# A nanobody against a halobacterial output domain-containing protein

An arginine projects from a helix of the target, a halobacterial output domain-containing protein, and the starting nanobody surrounds it with acidic, aromatic and aliphatic side chains. Computation supplies both the structures and the verdict on whether each swap helps, harms or spares binding, and nothing here is measured.

Target sequence: MTDEEEGQPTPQDHAEVFGPIDARALREIRDLVVELEPLVGTASLDDPVNPQTLSIDLSDGVGDASTARVDVRWSLTSNYAIHYTDERNRNFRFDRHPKPDAPARHFHPPPDAPSRPVEPSCITVSEVSLVTRAVLHRWRYAYTHGTFEGINDAENPP

Starting nanobody: QVQLQESGGGSVQAGGSLRLSCVASGSTSSIIETDWYRQAPGKQRELVAGITSRGRLFYGDFVKGRFTISRDNAKNTVYLQMDSLKPEDTAVYYCAAFARVSSTQAVTYWGHGTQVTVSS

Here is the predicted structure of the unmutated complex.
């Protein structure tokens, strides 16, 4: 029995191509989160030439967490994964990519962000800056309320 | 605290233009972003346009070049120029300001809204 257990689609069924990383998008997202989010400590690319991930350190977290990190991937084919993790090991993720038996825009709920089940994402905008802005609004909702409850319940978040 | 007052709404024929204004008062130096949202009856509120304190612009997908947001810092006013208006643009338009309230917190302040009605 492998980590590719029964109930998981075959590799071909999950052969969603995330695509090559869009470094320009990652730089745009970095600049935007620094501009819009008061709690950003650092925001850095893992490689200045060929980045694969943008990491955003937050100087506080949701509820009893005192720090958090948001990891961002964005592809040239407009797929994204935006993943919150705090020092309490709670996490959630907003994704856009083809996924069998699920919407392309989907949400992996806290606290464990399991690969399944997922929810339809409340984020329906598509452009890099609008998606980034929407995720920051959902993070702020959770932060100000001290809870992940309702983080994916917003109507068309700005 | 920030207070916002919208103006410039009204009725216009399809194809016409309107210019909305949002005047901010109070702690205006704390504003990170000022936005226009709209909401038609029975519909979800949606972003129309936004402008950050550093001048970055956002436009909702439906705008498609028909609306332009701009700012006059001397008057603490953000404008929405709305051209080529369509009946589906009929809504209450709200100004919103996302503003820092402490070193770690920011909140959104809302205006009361201004009605825009576009008749065919």
């Amino acid at each position: 029995m492998t980590d590719e257990e029964e109930g998981q689609p075959t590799p071909q069924d999950h052969a969603e191509v995330f695509g090559p990383i869009d470094a320009r998008a990652l730089r745009e997202i970095r600049d935007l989160v620094v501009e819009l989010e008061p709690l950003v400590g650092t925001a850095s690319l893992d490689d200045p030439v060929n980045p694969q991930t943008l990491s955003i350190d937050l100087s506080d977290g949701v509820g009893d967490a005192s720090t958090a990190r948001v990891d961002v991937r964005w592809s040239l084919t407009s797929n994204y994964a935006i993943h919150y993790t705090d020092e309490r090991n709670r996490n959630f993720r907003f994704d856009r990519h083809p996924k069998p038996d699920a919407p392309a825009r989907h949400f992996h709920p806290p606290p464990d962000a399991p690969s399944r089940p997922v929810e339809p994402s409340c984020i329906t905008v598509s452009e890099v800056s609008l998606v980034t802005r929407a995720v920051l609004h959902r993070w702020r909702y959770a932060y100000t309320h001290g809870t992940f409850e309702g983080i994916n319940d917003a109507e068309n978040p700005p | 605290q920030v207070q916002l007052q919208e103006s410039g709404g009204g009725s216009v024929q399809a194809g016409g233009s309107l210019r909305l204004s949002c005047v901010a008062s109070g702690s205006t130096s704390s504003i990170i972003e000022t936005d226009w949202y709209r909401q038609a009856p029975g519909k979800q509120r949606e972003l129309v346009a936004g402008i950050t304190s550093r001048g970055r612009l956002f436009y909702g997908d439906f705008v498609k070049g028909r609306f332009t947001i701009s700012r006059d810092n001397a008057k603490n006013t953000v404008y929405l120029q709305m051209d080529s208006l369509k009946p589906e643009d009929t809504a209450v338009y709200y100004c919103a300001a996302f503003a820092r309230v402490s070193s770690t917190q920011a909140v959104t302040y809302w205006g009361h809204g201004t009605q825009v009605t576009v008749s065919s």

Residues are numbered sequentially along each chain, not by an antibody scheme. The central arginine is the target's Arg133, met by the binder's Glu33, Asp35, Tyr37, Leu47 and Phe58. The binder's CDR2 loop also faces target Leu32 and Glu35, while CDR3 reaches target Pro38 and Leu39. Each candidate is compared with the parent sequence, meaning the best design up to that point.

## 1. Glu33Asp

The Glu33Asp variant is predicted to engage the target far less strongly than the parent sequence does. In the parent, Glu33 of CDR1 lies against target Arg133 and forms a salt bridge with it, whereas the variant cannot be placed reliably on the target. Aspartate keeps the charge but is one methylene shorter, so reach or packing probably matters here.

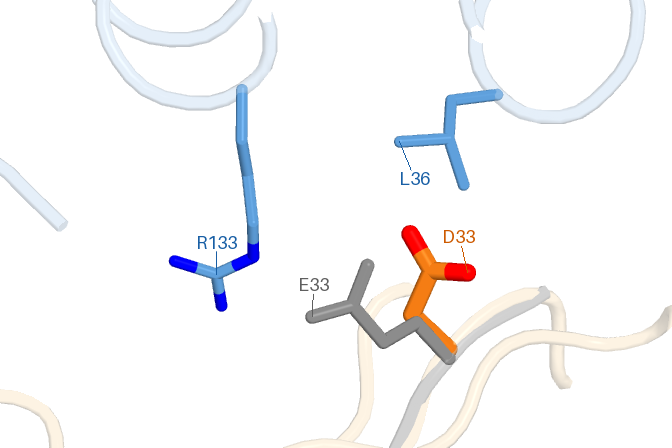
Glu33Asp in the parent's pose beside target Leu36 and Arg133, with the old side chain gray, the new one orange and target residues blue. Throughout, dashed lines are the polar contacts of just the one model drawn; a bond that most other predictions lack is treated as absent in the text.

## 2. Arg56Gln

The expectation is that Arg56Gln greatly weakens binding. Arg56 in CDR2 rests on target Leu32 and pairs with the charge of target Glu35. With glutamine, no dependable binding mode emerges. A shorter, neutral side chain is plausibly a poor match for this acidic stretch of helix.

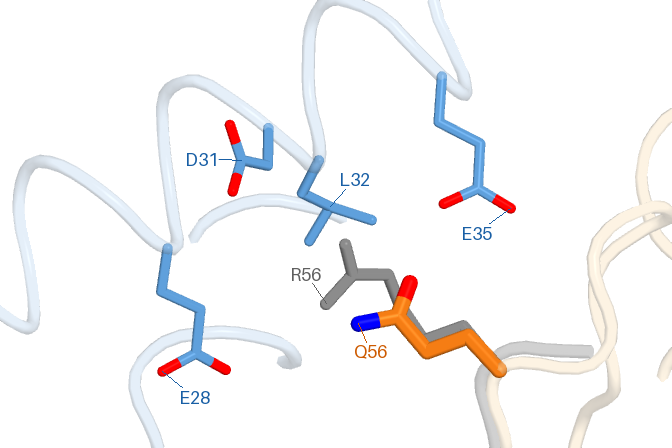
Arg56Gln in the parent's pose, near target Glu28, Asp31, Leu32 and Glu35.

## 3. Val107Glu

Val107Glu, compared with the parent sequence, is predicted to enhance affinity. Neither valine nor glutamate at this CDR3 position keeps up a contact with the target, but the binder's nearby Gln105 gains a hydrogen bond to target Tyr143. The effect may be indirect, through the way the loop sits. The swap is carried forward.

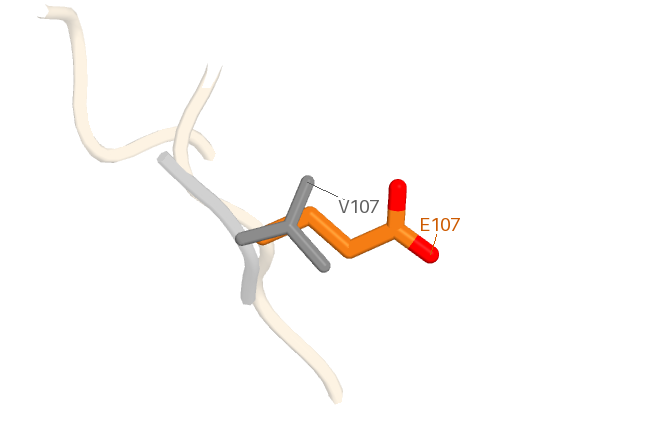
Val107Glu, with no target residue near enough to draw.

## 4. Asp35Gln

In the model, the Asp35Gln variant binds far less tightly than the parent sequence. The binder's Asp35 forms a salt bridge with target Arg133, which glutamine only grazes. The binder's Glu33 also stops packing against that arginine, and its Tyr37 loses a hydrogen bond to it. The buried-looking role of this charge is best read as an anchor: Asp35 seems to hold Arg133 where neighbouring binder residues can use it.

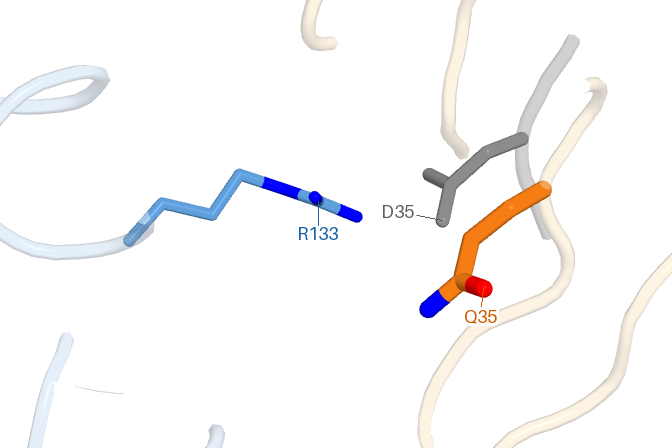
Asp35Gln beside target Arg133.

## 5. Ser53Ala + Arg54Ser

The Ser53Ala + Arg54Ser variant is computed to engage the target more strongly than the parent sequence does. In CDR2, Arg54 only packs against target Glu35, while Ser54 hydrogen-bonds to it through both side chain and backbone. Ser53 has no lasting contact, and Ala53 just brushes the same glutamate.

A small hydroxyl side chain may let the loop settle around the carboxylate, although neither swap is tested alone. Both enter the parent sequence.

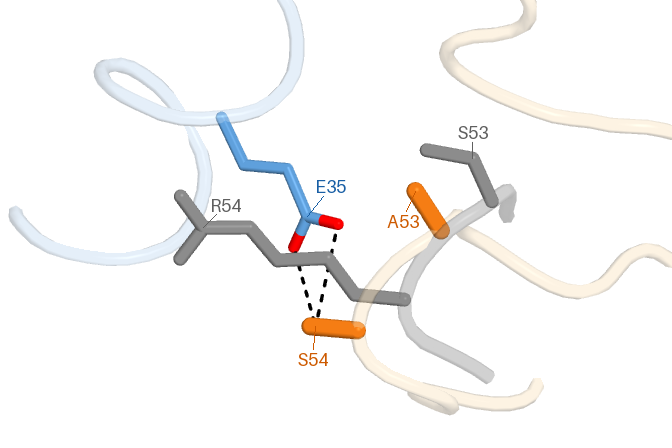
Ser53Ala + Arg54Ser beside target Glu35.

## 6. Thr52Ser + Arg56Leu + Arg100Asn

Thr52Ser + Arg56Leu + Arg100Asn is expected to weaken binding severely. In the parent, Thr52 packs against target Glu35 and hydrogen-bonds to it, Arg56 now only skims target Glu28, Asp31 and Leu32, and Arg100 lies on target Pro38. The variant has no trustworthy placement. It gives up a methyl group and two positive charges together, so this candidate cannot show which loss matters.

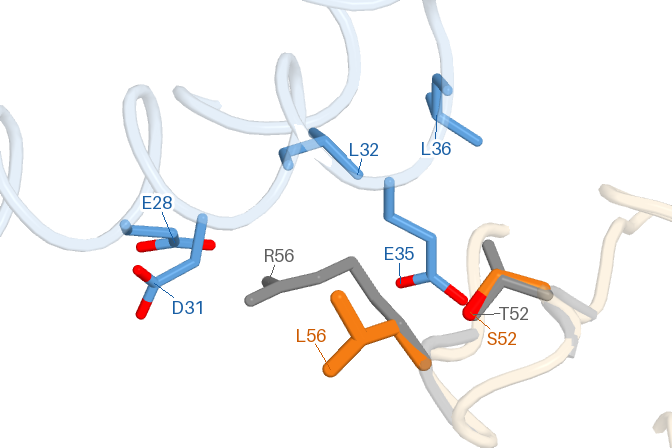
Thr52Ser and Arg56Leu in the parent's pose, near target Glu28, Asp31, Leu32, Glu35 and Leu36.

## 7. Ile32Val + Ala53Asn + Phe58Ile

Against the parent sequence, Ile32Val + Ala53Asn + Phe58Ile is predicted to reduce affinity sharply. The binder's Phe58 spreads over target Leu32, Ser129, Leu130 and Arg133, but isoleucine keeps only Arg133. Valine at binder position 32 loses isoleucine's contact with target Leu36, and Asn53 loses the light touch on target Glu35. The bond from binder Gln105 to target Tyr143 also goes. Smaller hydrophobic side chains probably leave the interface underfilled, though the swaps cannot be separated.

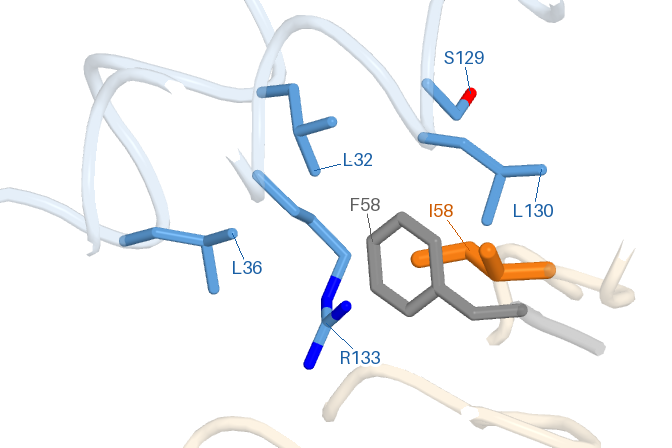
Phe58Ile among target Leu32, Leu36, Ser129, Leu130 and Arg133.

## 8. Phe58Ser

The Phe58Ser variant is modelled as binding much less tightly than the parent sequence. Serine makes a hydrogen bond to target Ser129 but gives up all of the ring's packing. The binder's Glu33 picks up contact with target Leu36, while its Tyr37 and Gln105 lose their hydrogen bonds to target Arg133 and Tyr143. A new polar bond apparently cannot replace a broad ring bridging two target helices.

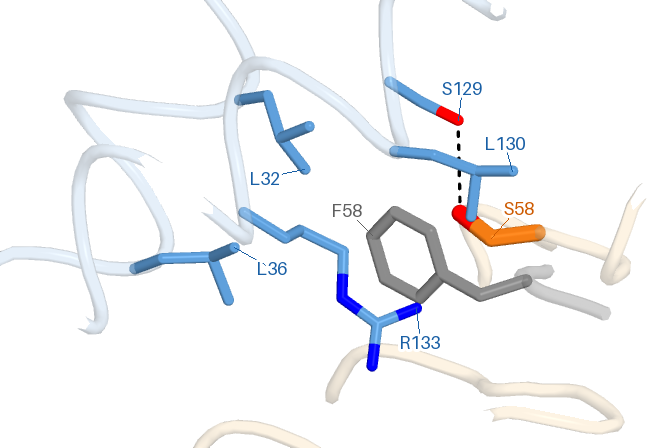
Phe58Ser among target Leu32, Leu36, Ser129, Leu130 and Arg133.

## 9. Phe58Ser + Arg100Lys

The Phe58Ser + Arg100Lys variant is predicted to engage the target far more weakly than the parent sequence does. The ring at binder position 58 is removed again, and lysine replaces the arginine lying on target Pro38. No convincing complex results. Phe58Ser is very costly alone, so it could account for the drop without any contribution from the lysine.

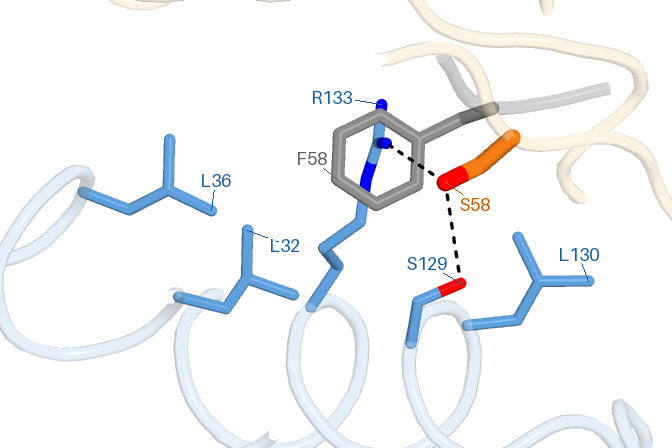
Phe58Ser from the paired swap, with target Leu32, Leu36, Ser129, Leu130 and Arg133.

## 10. Ile32Leu + Glu33Leu + Ala106Thr

The prediction is that Ile32Leu + Glu33Leu + Ala106Thr strengthens binding. Leucine at binder position 32 keeps the contact with target Leu36. Leu33 gives up the salt bridge to target Arg133 but packs against both that residue and Leu36. In CDR3, Ala106 hardly reaches target Pro38, whereas Thr106 packs on Pro38 and Arg140 and hydrogen-bonds to the latter.

Elsewhere, the binder's Tyr37 trades its hydrogen bond to target Arg133 for one to the backbone of target Pro158. Binder Arg45 gains a backbone hydrogen bond with target Asn156, and binder Arg56 settles against target Asp31. The contacts of binder Leu47 with Arg133 and of binder Gln105 with Tyr143 are lost.

No swap can be credited alone, but the salt bridge at position 33 is dispensable in this setting. Leucine and glutamate both extend further than aspartate, which fits the idea that this position needs reach and packing more than charge. All three swaps are kept.

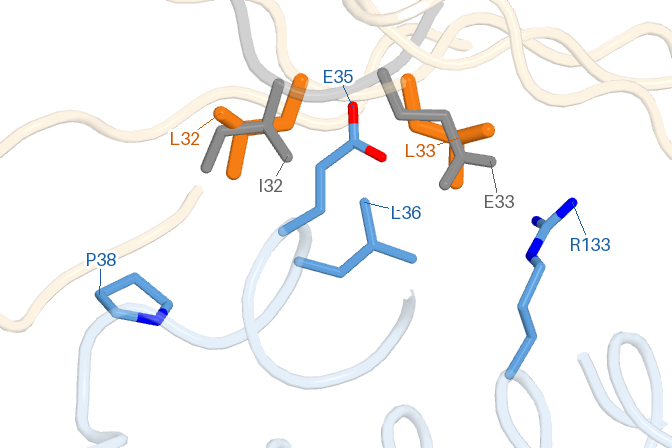
Ile32Leu and Glu33Leu near target Glu35, Leu36, Pro38 and Arg133.

## 11. Arg56Tyr + Phe58Asp + Phe98Met

Arg56Tyr + Phe58Asp + Phe98Met is predicted to leave affinity far below that of the parent sequence. The parent's Arg56 now forms salt bridges with target Asp31 and Glu35, Phe58 covers its usual patch, and Phe98 lightly touches target Leu36 and Arg140. The variant finds no reliable position. Losing the charge pairs and putting a carboxylate on a partly hydrophobic patch are both likely causes, while the part played by Met98 is unknown.

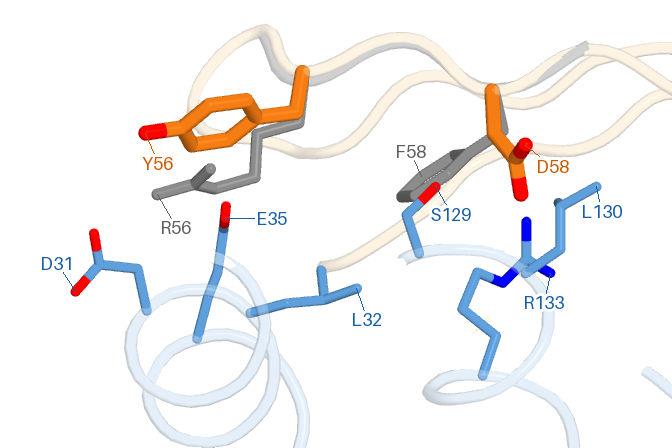
Arg56Tyr and Phe58Asp in the parent's pose, with target Asp31, Leu32, Glu35, Ser129, Leu130 and Arg133.

## 12. Ser103Thr + Thr104Ser + Thr106Asn

By computation, the Ser103Thr + Thr104Ser + Thr106Asn variant binds less tightly than the parent sequence. Binder position 103 grazes target Pro38 with either side chain. Ser104 still packs on target Leu39 but lacks the backbone hydrogen bond that Thr104 makes to target Arg140. Asn106 keeps Pro38 and bonds to the backbone of target Leu36, but it too lets go of Arg140. The loss of CDR3's hold on that arginine may explain the decline.

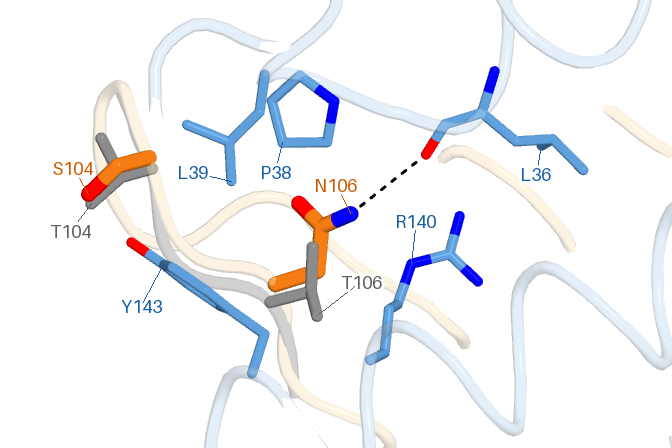
Thr104Ser and Thr106Asn near target Leu36, Pro38, Leu39, Arg140 and Tyr143.

## 13. Thr52Ser

The Thr52Ser variant is expected to engage the target much less strongly than the parent sequence does. Thr52 both hydrogen-bonds to and packs against target Glu35, and with serine the complex is no longer credibly modelled. Since the hydroxyl remains, threonine's methyl group presumably supplies packing or holds that hydroxyl in position. This swap may also have been enough to undermine candidate 6.

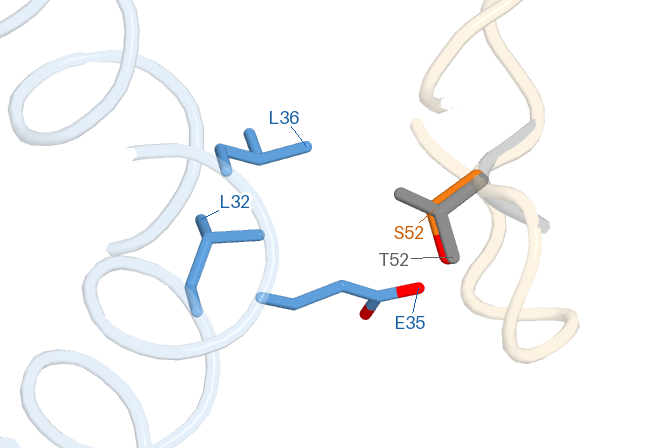
Thr52Ser in the parent's pose, beside target Leu32, Glu35 and Leu36.

## 14. Arg100Lys

The forecast is that Arg100Lys leaves binding about unchanged. Lysine lies against target Pro38 as arginine does, which suggests that a long aliphatic stem serves here without the guanidinium group. It also points to Phe58Ser as the main problem in candidate 9. The parent sequence keeps its arginine.

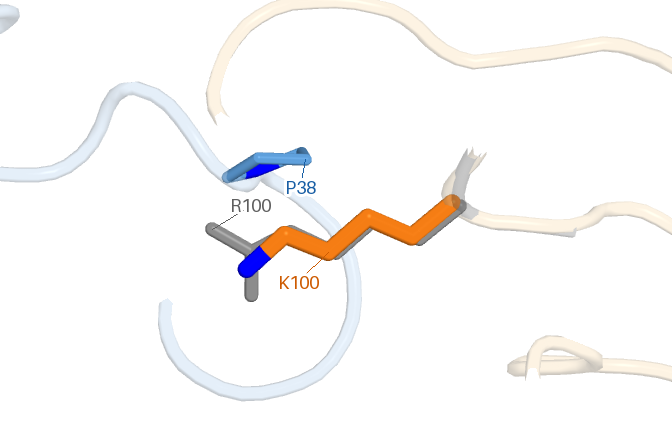
Arg100Lys beside target Pro38.

## 15. Leu33Lys + Arg56Pro

Leu33Lys + Arg56Pro, compared with the parent sequence, is predicted to reduce affinity drastically. The parent's Leu33 packs against target Leu36 and Arg133, and its Arg56 pairs with target Asp31 and Glu35. The variant yields no dependable complex. Lysine would bring a like charge next to Arg133, while proline removes the salt bridges and may distort CDR2. Either could be responsible.

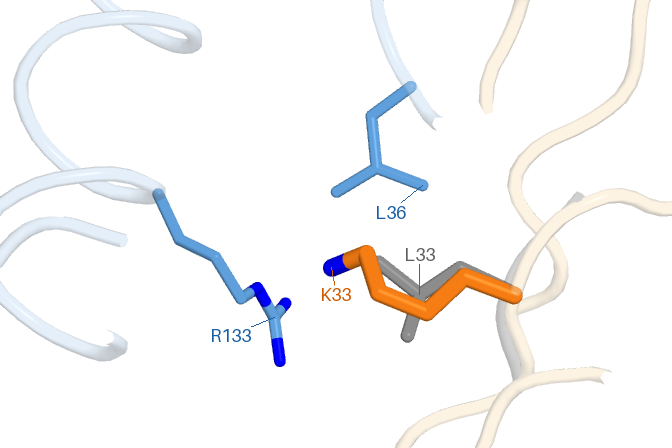
Leu33Lys in the parent's pose, beside target Leu36 and Arg133.

## The resulting design

The best design is candidate 10, which carries Ile32Leu + Glu33Leu + Ser53Ala + Arg54Ser + Ala106Thr + Val107Glu. It is predicted to bind far better than the starting nanobody, and its interface is modelled with confidence.

Final sequence: QVQLQESGGGSVQAGGSLRLSCVASGSTSSILLTDWYRQAPGKQRELVAGITASGRLFYGDFVKGRFTISRDNAKNTVYLQMDSLKPEDTAVYYCAAFARVSSTQTETYWGHGTQVTVSS

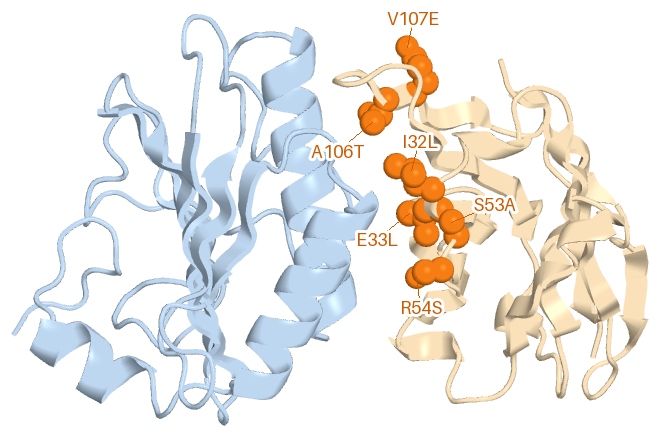
The whole final complex, with the target pale blue, the binder pale orange and the side chains that differ from the start as orange spheres.

## What this target wants from a binder

Around target Arg133, the predictions favor aspartate at binder position 35 for the salt bridge and phenylalanine at 58 to cover target Leu32, Ser129 and Leu130 as well. Leucines at binder positions 32 and 33 suit the neighbouring target Leu36, though they are only tested as part of a group.

At the target's acidic Asp31 and Glu35, the predictions favor a CDR2 with threonine at 52 and arginine at 56, along with Ala53 and a hydrogen-bonding Ser54, introduced as a pair. In CDR3 they favor threonines at 104 and 106 against target Pro38, Leu39 and Arg140, with either arginine or lysine at 100. Glu107 appears to help without touching the target. The framework's Tyr37, Gln44 and Arg45 meet the target's C-terminal tail but are never varied.

The swaps to avoid, on these predictions, are those that neutralize binder Asp35 or Arg56, remove the ring at 58, or put aspartate or probably lysine at 33. Even dropping the methyl group of Thr52 is predicted to be very costly, so a chemically conservative swap is not necessarily a safe one.